The surface this antibody covers is mostly helical. Small valines and alanines form a nonpolar patch, and another stretch of helix mixes leucines with charged side chains. It belongs to a DNA-binding PadR family transcriptional regulator from Streptosporangiales.

Target: MTDQMLSVLSVLLVCAGSEKGRYGQAIAAATALRTGTVYPILIRFERAGWVTSRWEERDDPSESRDSGALRKYYKLTPEGRERARDALTRREEELAKAVSSLRLVLPPGSVLGQ

Starting antibody Fv: VH: QVQLVQSGAEVKKPGSSVKVSCKASGGKIYSSIISWVRQAPGQGLEWMGWIIPALDSENYAQKFQGRVIITADESSNTAYMELNSLKSEDTAVYYCAKWDFLFNPYQRNPDPDDFDIWGQGTMVTVSS VL: DIVLTQTPLSLPVSLGDQASISCRSSQSSKDLSLFYNLHWYLQKPGQSPKLLIYKASFRASGVPDRFSGSGSGTDFTLKISRVEAEDLGVYFCSQEDYELKATFGAGTKLELK

Here is the predicted structure of the unmutated complex.
Amino acid sequence: MTDQMLSVLSVLLVCAGSEKGRYGQAIAAATALRTGTVYPILIRFERAGWVTSRWEERDDPSESRDSGALRKYYKLTPEGRERARDALTRREEELAKAVSSLRLVLPPGSVLGQ
Amino acid sequence: QVQLVQSGAEVKKPGSSVKVSCKASGGKIYSSIISWVRQAPGQGLEWMGWIIPALDSENYAQKFQGRVIITADESSNTAYMELNSLKSEDTAVYYCAKWDFLFNPYQRNPDPDDFDIWGQGTMVTVSS
Amino acid sequence: DIVLTQTPLSLPVSLGDQASISCRSSQSSKDLSLFYNLHWYLQKPGQSPKLLIYKASFRASGVPDRFSGSGSGTDFTLKISRVEAEDLGVYFCSQEDYELKATFGAGTKLELK
């Protein structure tokens, strides 16, 4: 699991209480990732059953827009929520152990980010 | 570098509303987590809520649900917190804070702007 | 809702002392789905709070190495190996749930004897 994939999962997990979900450009903005990075990640998660998607409904006033193609909204499945929590927890455990073994707590990116 | 500048102190009567602004410079609020935290005189910190503008997402502490509205205006790079039906116990300093460290902890080369940035605080006094 | 209990509420010290501040959570960090989601802030007199330690043990940028955080589950500790005058103020722990809804501890005032 890459750090970029974990960032996407963290955004999806924060929004997990919303039935609406979020479209790829919003996820990209929140993670500071390019849409070209985010969409392949979302497709991978959907194939794994961690994410479901739905198209925006044009006849729904709460979702209708004046222009453009319909947006595709993504949200975590129940399995995806559990997998996301497990993956984030494992990554944080790894970082905590690595920092402790250096006998110092260092700023992110000083020793471990290289 | 990134700075958050809040609107000036306000004196309000019970039952009224207050809207505090939080303008960012040196960085954008659109892709940030902007939190609002208050502190009554001589007391501790109390989280009120946050907004993530890019996600069109807000969340509020249960204590303030129904009384607080947090919004953001991307064109002016400004977040707002409105607290309605003011009471004397709402007398406090109100802080906005950019808490991006909560959101992007896994970047290999973290931007220094991913750590916390706080506004200077806005004193709101509620008295008759 | 998360409840964070800080002890002590007041910690008188001499400069050069080691200081230790405890934060106990009513809920385990693992139950909140973000491992080590407990943070420490310092608020110096007349100033806004400032992050010291995030995710239990990581120092924020510019924080001196005399500050260290530790703990897991429900019990967390902030230590200052050698207190300096600039360290005086009120220390708060904070924790978020899986939706990033935050709670603060009541604070610990670090002050001179």

Residues are numbered sequentially along each chain. All structures and binding outcomes here are computed, and none has been tested at the bench.

Trial 1 makes heavy-chain P105I and light-chain L32S, replacing residues with no steady hold on the target. The result is a better predicted binder and becomes the baseline. The isoleucine reaches target L95 while the serine makes no lasting contact, so added nonpolar contact is a plausible explanation, though neither swap is tested alone.

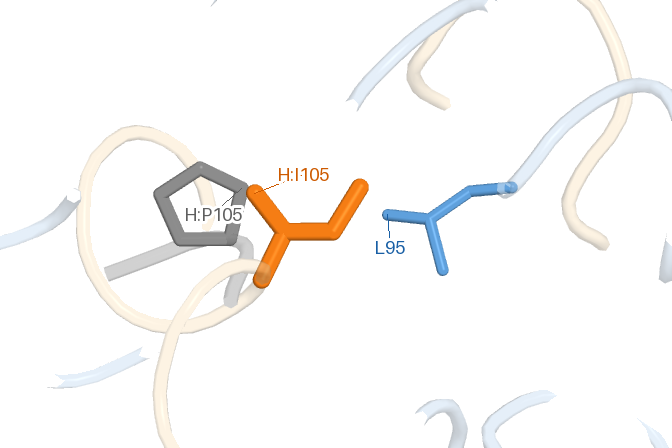
Heavy-chain P105I beside target L95, with the old side chain gray, the new one orange and the target blue. In every panel, a dashed line is a polar contact in that particular model; the text follows the consensus of the predictions, so the two can differ.

Trial 2 combines heavy-chain A54I/S57A with light-chain E99Q. The old alanine meets target A29, while the serine and glutamate graze target R22 and V14, respectively. This is a far better predicted binder, and all three swaps stay. The isoleucine spans target A29 and A30, the glutamine settles against target V14, and the new alanine remains peripheral. Together they seem to cover the nonpolar patch more fully.

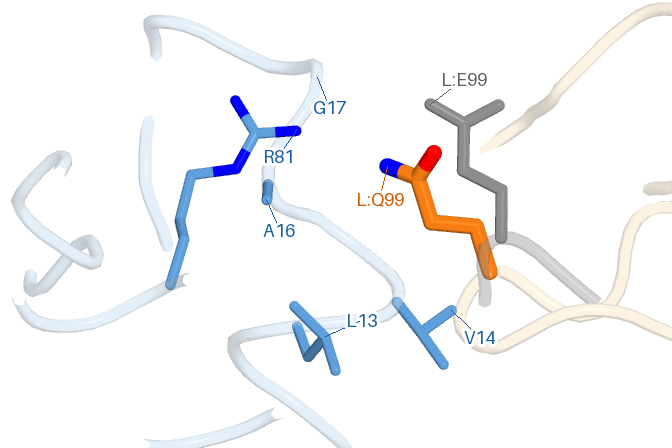
Light-chain E99Q with target L13, V14, A16, G17 and R81.

Trial 3 tries heavy-chain S31N/Q107A and light-chain S33F. The serines touch little, but the glutamine lies against target D3 and L33 and hydrogen-bonds to target S7 and the T31 backbone. A poorer predicted binder results, so the baseline stands. The phenylalanine meets target E92, neither new heavy-chain residue engages, and the antibody shifts. Losing the glutamine's bonds is the likely cost.

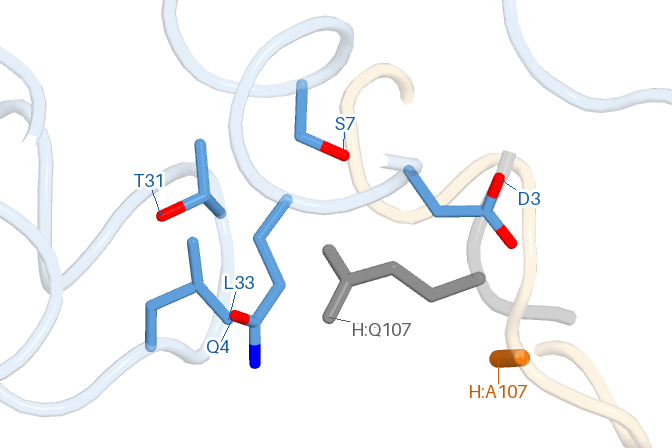
Heavy-chain Q107A with target D3, S7, T31 and L33.

Trial 4 brings heavy-chain L102P/P110L and light-chain F35L/Y98E. Of the old residues, only the tyrosine is firmly engaged, touching target L13 and R85 and hydrogen-bonding to target T89. The set gives a better predicted binder and is carried forward. In a shifted pose, heavy-chain L110 reaches target L95, and light-chain L35 meets target E92 and E93. The glutamate keeps the L13 contact and forms a salt bridge with R85. Both charge pairing and extra packing may contribute.

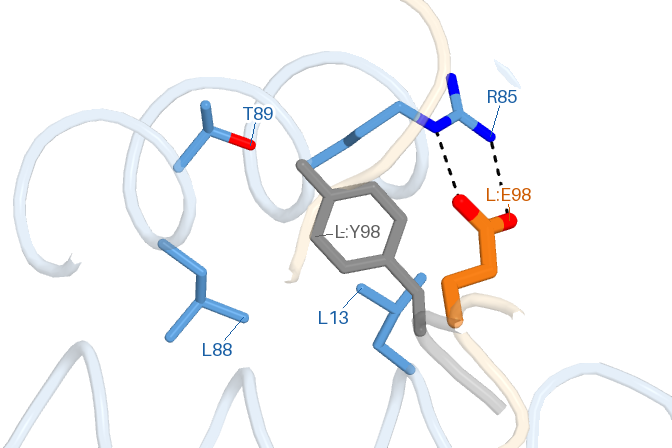
Light-chain Y98E with target L13, R85, L88 and T89.

Trial 5 pairs heavy-chain F103N with light-chain E98M. The phenylalanine covers target S10, V11, V14, A30 and T31, and the glutamate pairs with target R85. The variant is a far poorer predicted binder and is dropped. Asparagine only brushes T31, and methionine touches R85 without balancing its charge. The design appears to lose a hydrophobic anchor and a salt bridge at once.

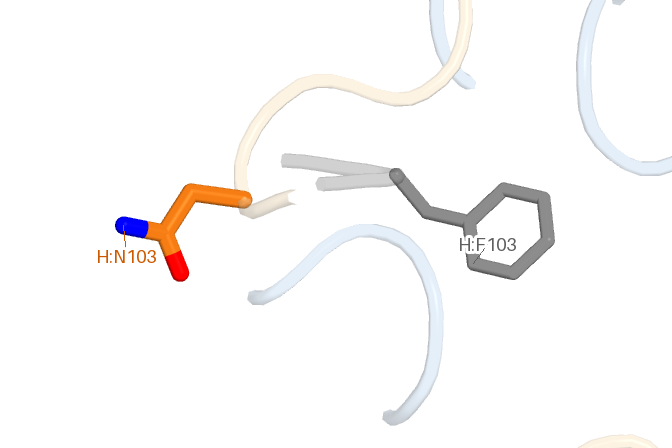
Heavy-chain F103N, with the old binder laid onto the new pose.

Trial 6 exchanges aromatics through heavy-chain F101Y/F103Y and light-chain Y36F. Heavy-chain F101 skims target S10, F103 covers the nonpolar patch, and the light-chain tyrosine has no steady partner. Compared with the baseline, this is a much poorer predicted binder. Heavy-chain Y101 gains target V11, but Y103 leaves the valines and hydrogen-bonds to the target A30 backbone. A hydroxyl needs a polar partner, which may pull the ring out of place.

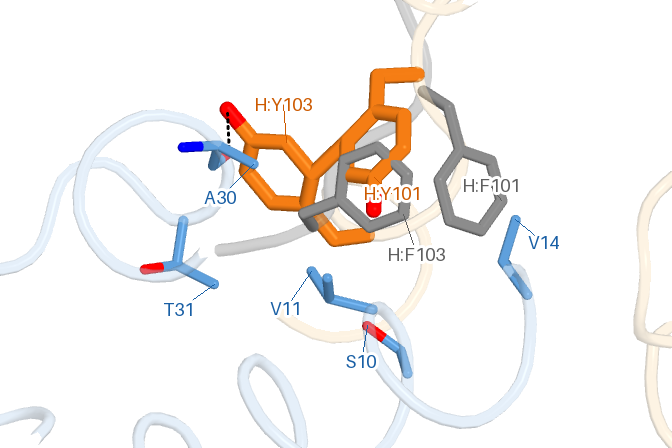
Heavy-chain F101Y/F103Y with target S10, V11, V14, A30 and T31.

Trial 7 makes heavy-chain L55M/R108A and light-chain L100G. The heavy-chain leucine contacts target V11, A26 and A30, the arginine pairs with target E92, and the light-chain leucine rests on target V14. Out comes a far poorer predicted binder. Methionine extends its reach to target C15 and I27, among others, but alanine and glycine lose touch. The wider footprint apparently cannot repay the missing salt bridge and valine contact.

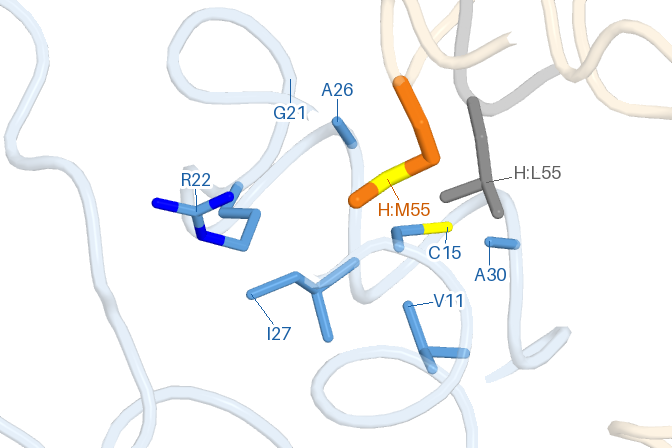
Heavy-chain L55M with target V11, C15, A26, I27 and A30.

Trial 8 joins heavy-chain I54F to light-chain K55I. The isoleucine sits on target A29 and A30, and the lysine forms a salt bridge with target E92. This too is a much poorer predicted binder. Phenylalanine touches the same alanines, the bridge disappears, and the pose moves. The lost charge, the bulkier ring or both could be responsible.

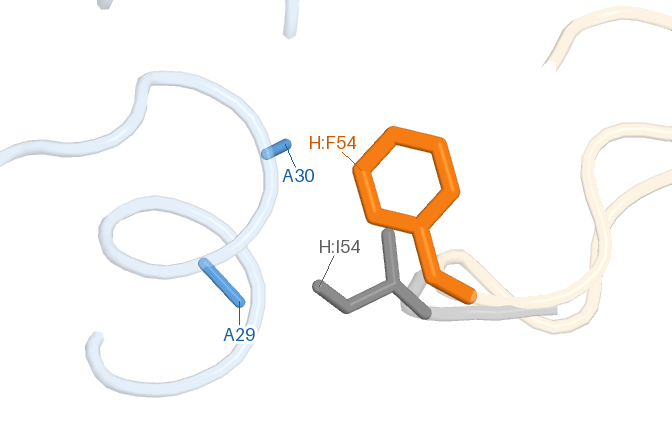
Heavy-chain I54F with target A29 and A30.

Trial 9 is heavy-chain I54D/L55Y/Y106M. The isoleucine and leucine share target A30 and its nonpolar surroundings, while the tyrosine grazes target D3. The design is a far poorer predicted binder. Its placement is too uncertain to read contacts from, although a charge and a large ring plausibly fit badly against small nonpolar residues.

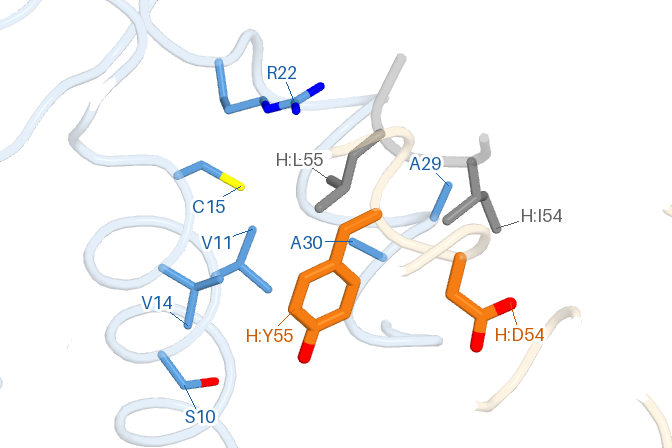
Heavy-chain I54D/L55Y with target V11, R22, A29 and A30.

Trial 10 tests heavy-chain N104G with light-chain S33Y/E98Y. The asparagine hydrogen-bonds to the target T31 backbone, the serine's backbone bonds to target T89, and the glutamate pairs with target R85. The outcome is a poorer predicted binder. Both tyrosines reach T89, but the salt bridge is gone and glycine merely skims target S7. The lost polar interactions may outweigh the aromatic gains.

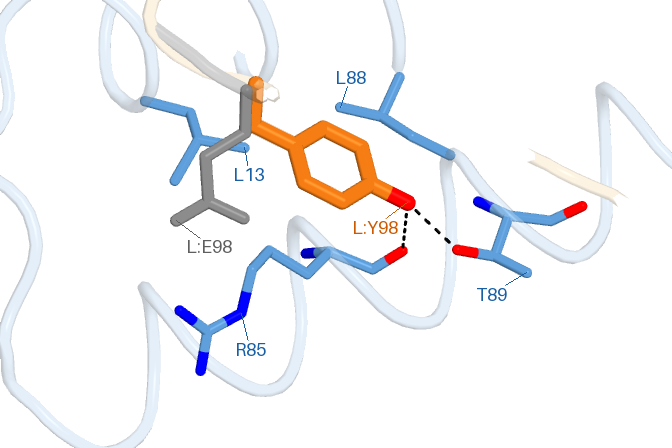
Light-chain E98Y with target L13, R85, L88 and T89.

Trial 11 uses heavy-chain A57E and light-chain S33K. The alanine lightly touches target C15 and R22, and the serine holds its backbone bond to target T89. Together the swaps make a far poorer predicted binder. Glutamate gains a salt bridge with R22, but the T89 bond is lost and lysine sits near target R85. Repulsion between like charges is one possible cause, and heavy-chain N104 also lets go of target T31.

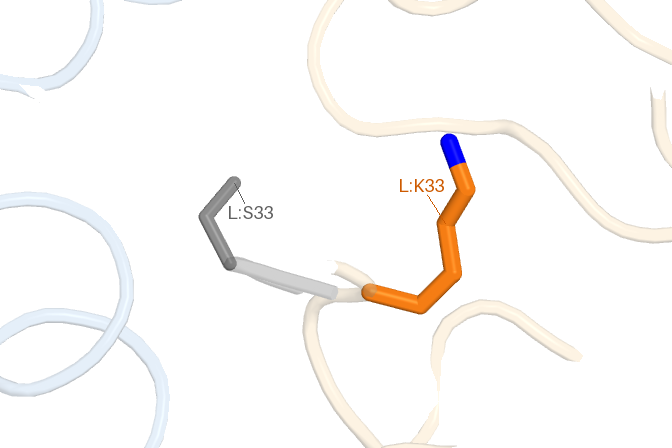
Light-chain S33K, with the old binder laid onto the new pose.

Trial 12 combines heavy-chain Y106S with light-chain Q99Y/L100E. The old tyrosine brushes target D3, and both light-chain residues lie against target V14. Again the variant is a much poorer predicted binder. Serine meets D3, the new tyrosine moves to target G17, and glutamate stays on V14. Pressing a charge against valine probably costs hydration with little in return.

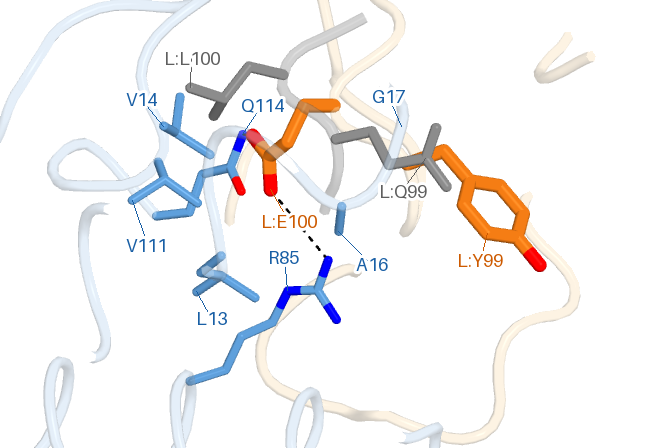
Light-chain Q99Y/L100E near target L13, V14 and G17, with the old binder laid onto the new pose.

Trial 13, still built on trial 4, makes heavy-chain I29L/R108S and light-chain S32L/E98Y. The isoleucine has no steady contact, the serine's backbone bonds to target T89, and the arginine and glutamate pair with target E92 and R85. It yields a poorer predicted binder. Of the new residues only tyrosine engages, meeting target L13, R85, L88 and T89. Giving up both salt bridges likely hurts, even though heavy-chain D56 finds one with target K20.

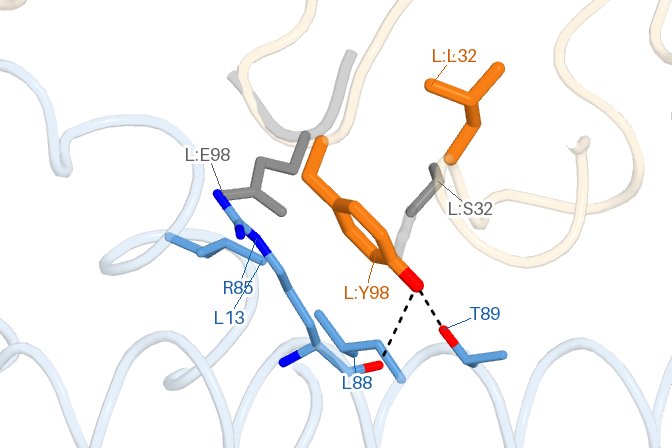
Light-chain S32L/E98Y with target L13, R85, L88 and T89.

Trial 14 tries heavy-chain N104R/D111E and light-chain S33F. The asparagine and serine bond to target T31 and T89, respectively, and the aspartate has no steady partner. This is a better predicted binder and takes over as the baseline. Arginine hydrogen-bonds to the backbone of target A29 and A30 while lying along T31 and A32, and glutamate stays unengaged. Phenylalanine adds target L88 and keeps the T89 backbone bond. Arginine's reach may suit the carbonyls at this helix end, and the ring may help, though it also appeared in trial 3's losing combination.

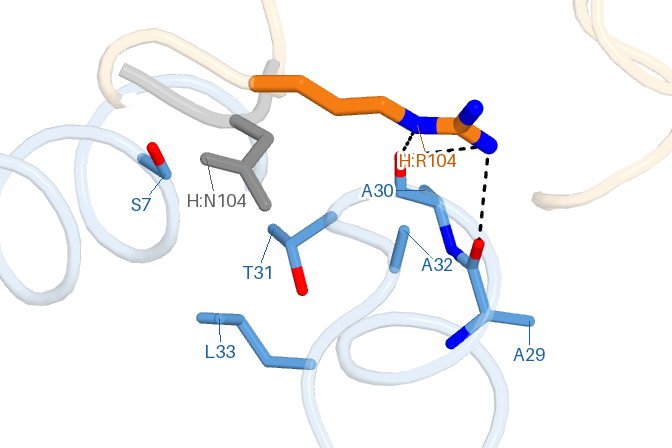
Heavy-chain N104R with target A29, A30, T31 and A32.

That design is the best overall, a far better predicted binder than the start, with a confidently modelled interface. It carries heavy-chain A54I/S57A/L102P/N104R/P105I/P110L/D111E and light-chain L32S/S33F/F35L/Y98E/E99Q.

Final antibody Fv: VH: QVQLVQSGAEVKKPGSSVKVSCKASGGKIYSSIISWVRQAPGQGLEWMGWIIPILDAENYAQKFQGRVIITADESSNTAYMELNSLKSEDTAVYYCAKWDFPFRIYQRNLEPDDFDIWGQGTMVTVSS VL: DIVLTQTPLSLPVSLGDQASISCRSSQSSKDSFLLYNLHWYLQKPGQSPKLLIYKASFRASGVPDRFSGSGSGTDFTLKISRVEAEDLGVYFCSQEDEQLKATFGAGTKLELK

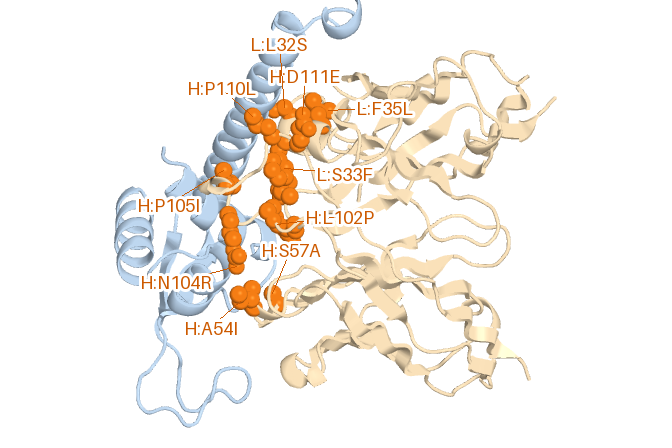
The final complex, with the target pale blue, the binder pale orange and side chains that differ from the start as orange spheres.

The predictions favor close, uncharged cover over target V11, V14, A29 and A30. Heavy-chain F103 supplies an aromatic anchor, heavy-chain I54 and L55 add branched aliphatic groups, and heavy-chain W50 joins light-chain Q99 and L100 around V14. Nearby, they favor a hydrogen-bond donor such as arginine at heavy-chain 104, facing the target backbone.

Along the charged helix, they favor opposite charges: heavy-chain R108 and light-chain K55 for target E92, and light-chain D31 and E98 for target R85. Heavy-chain L110 and light-chain F33 and F58 cover that helix's nonpolar residues. Since the swaps came in groups, the warnings are inferences: avoid polar replacements for heavy-chain F103, charges against the nonpolar patch, and trading these salt bridges for extra bulk.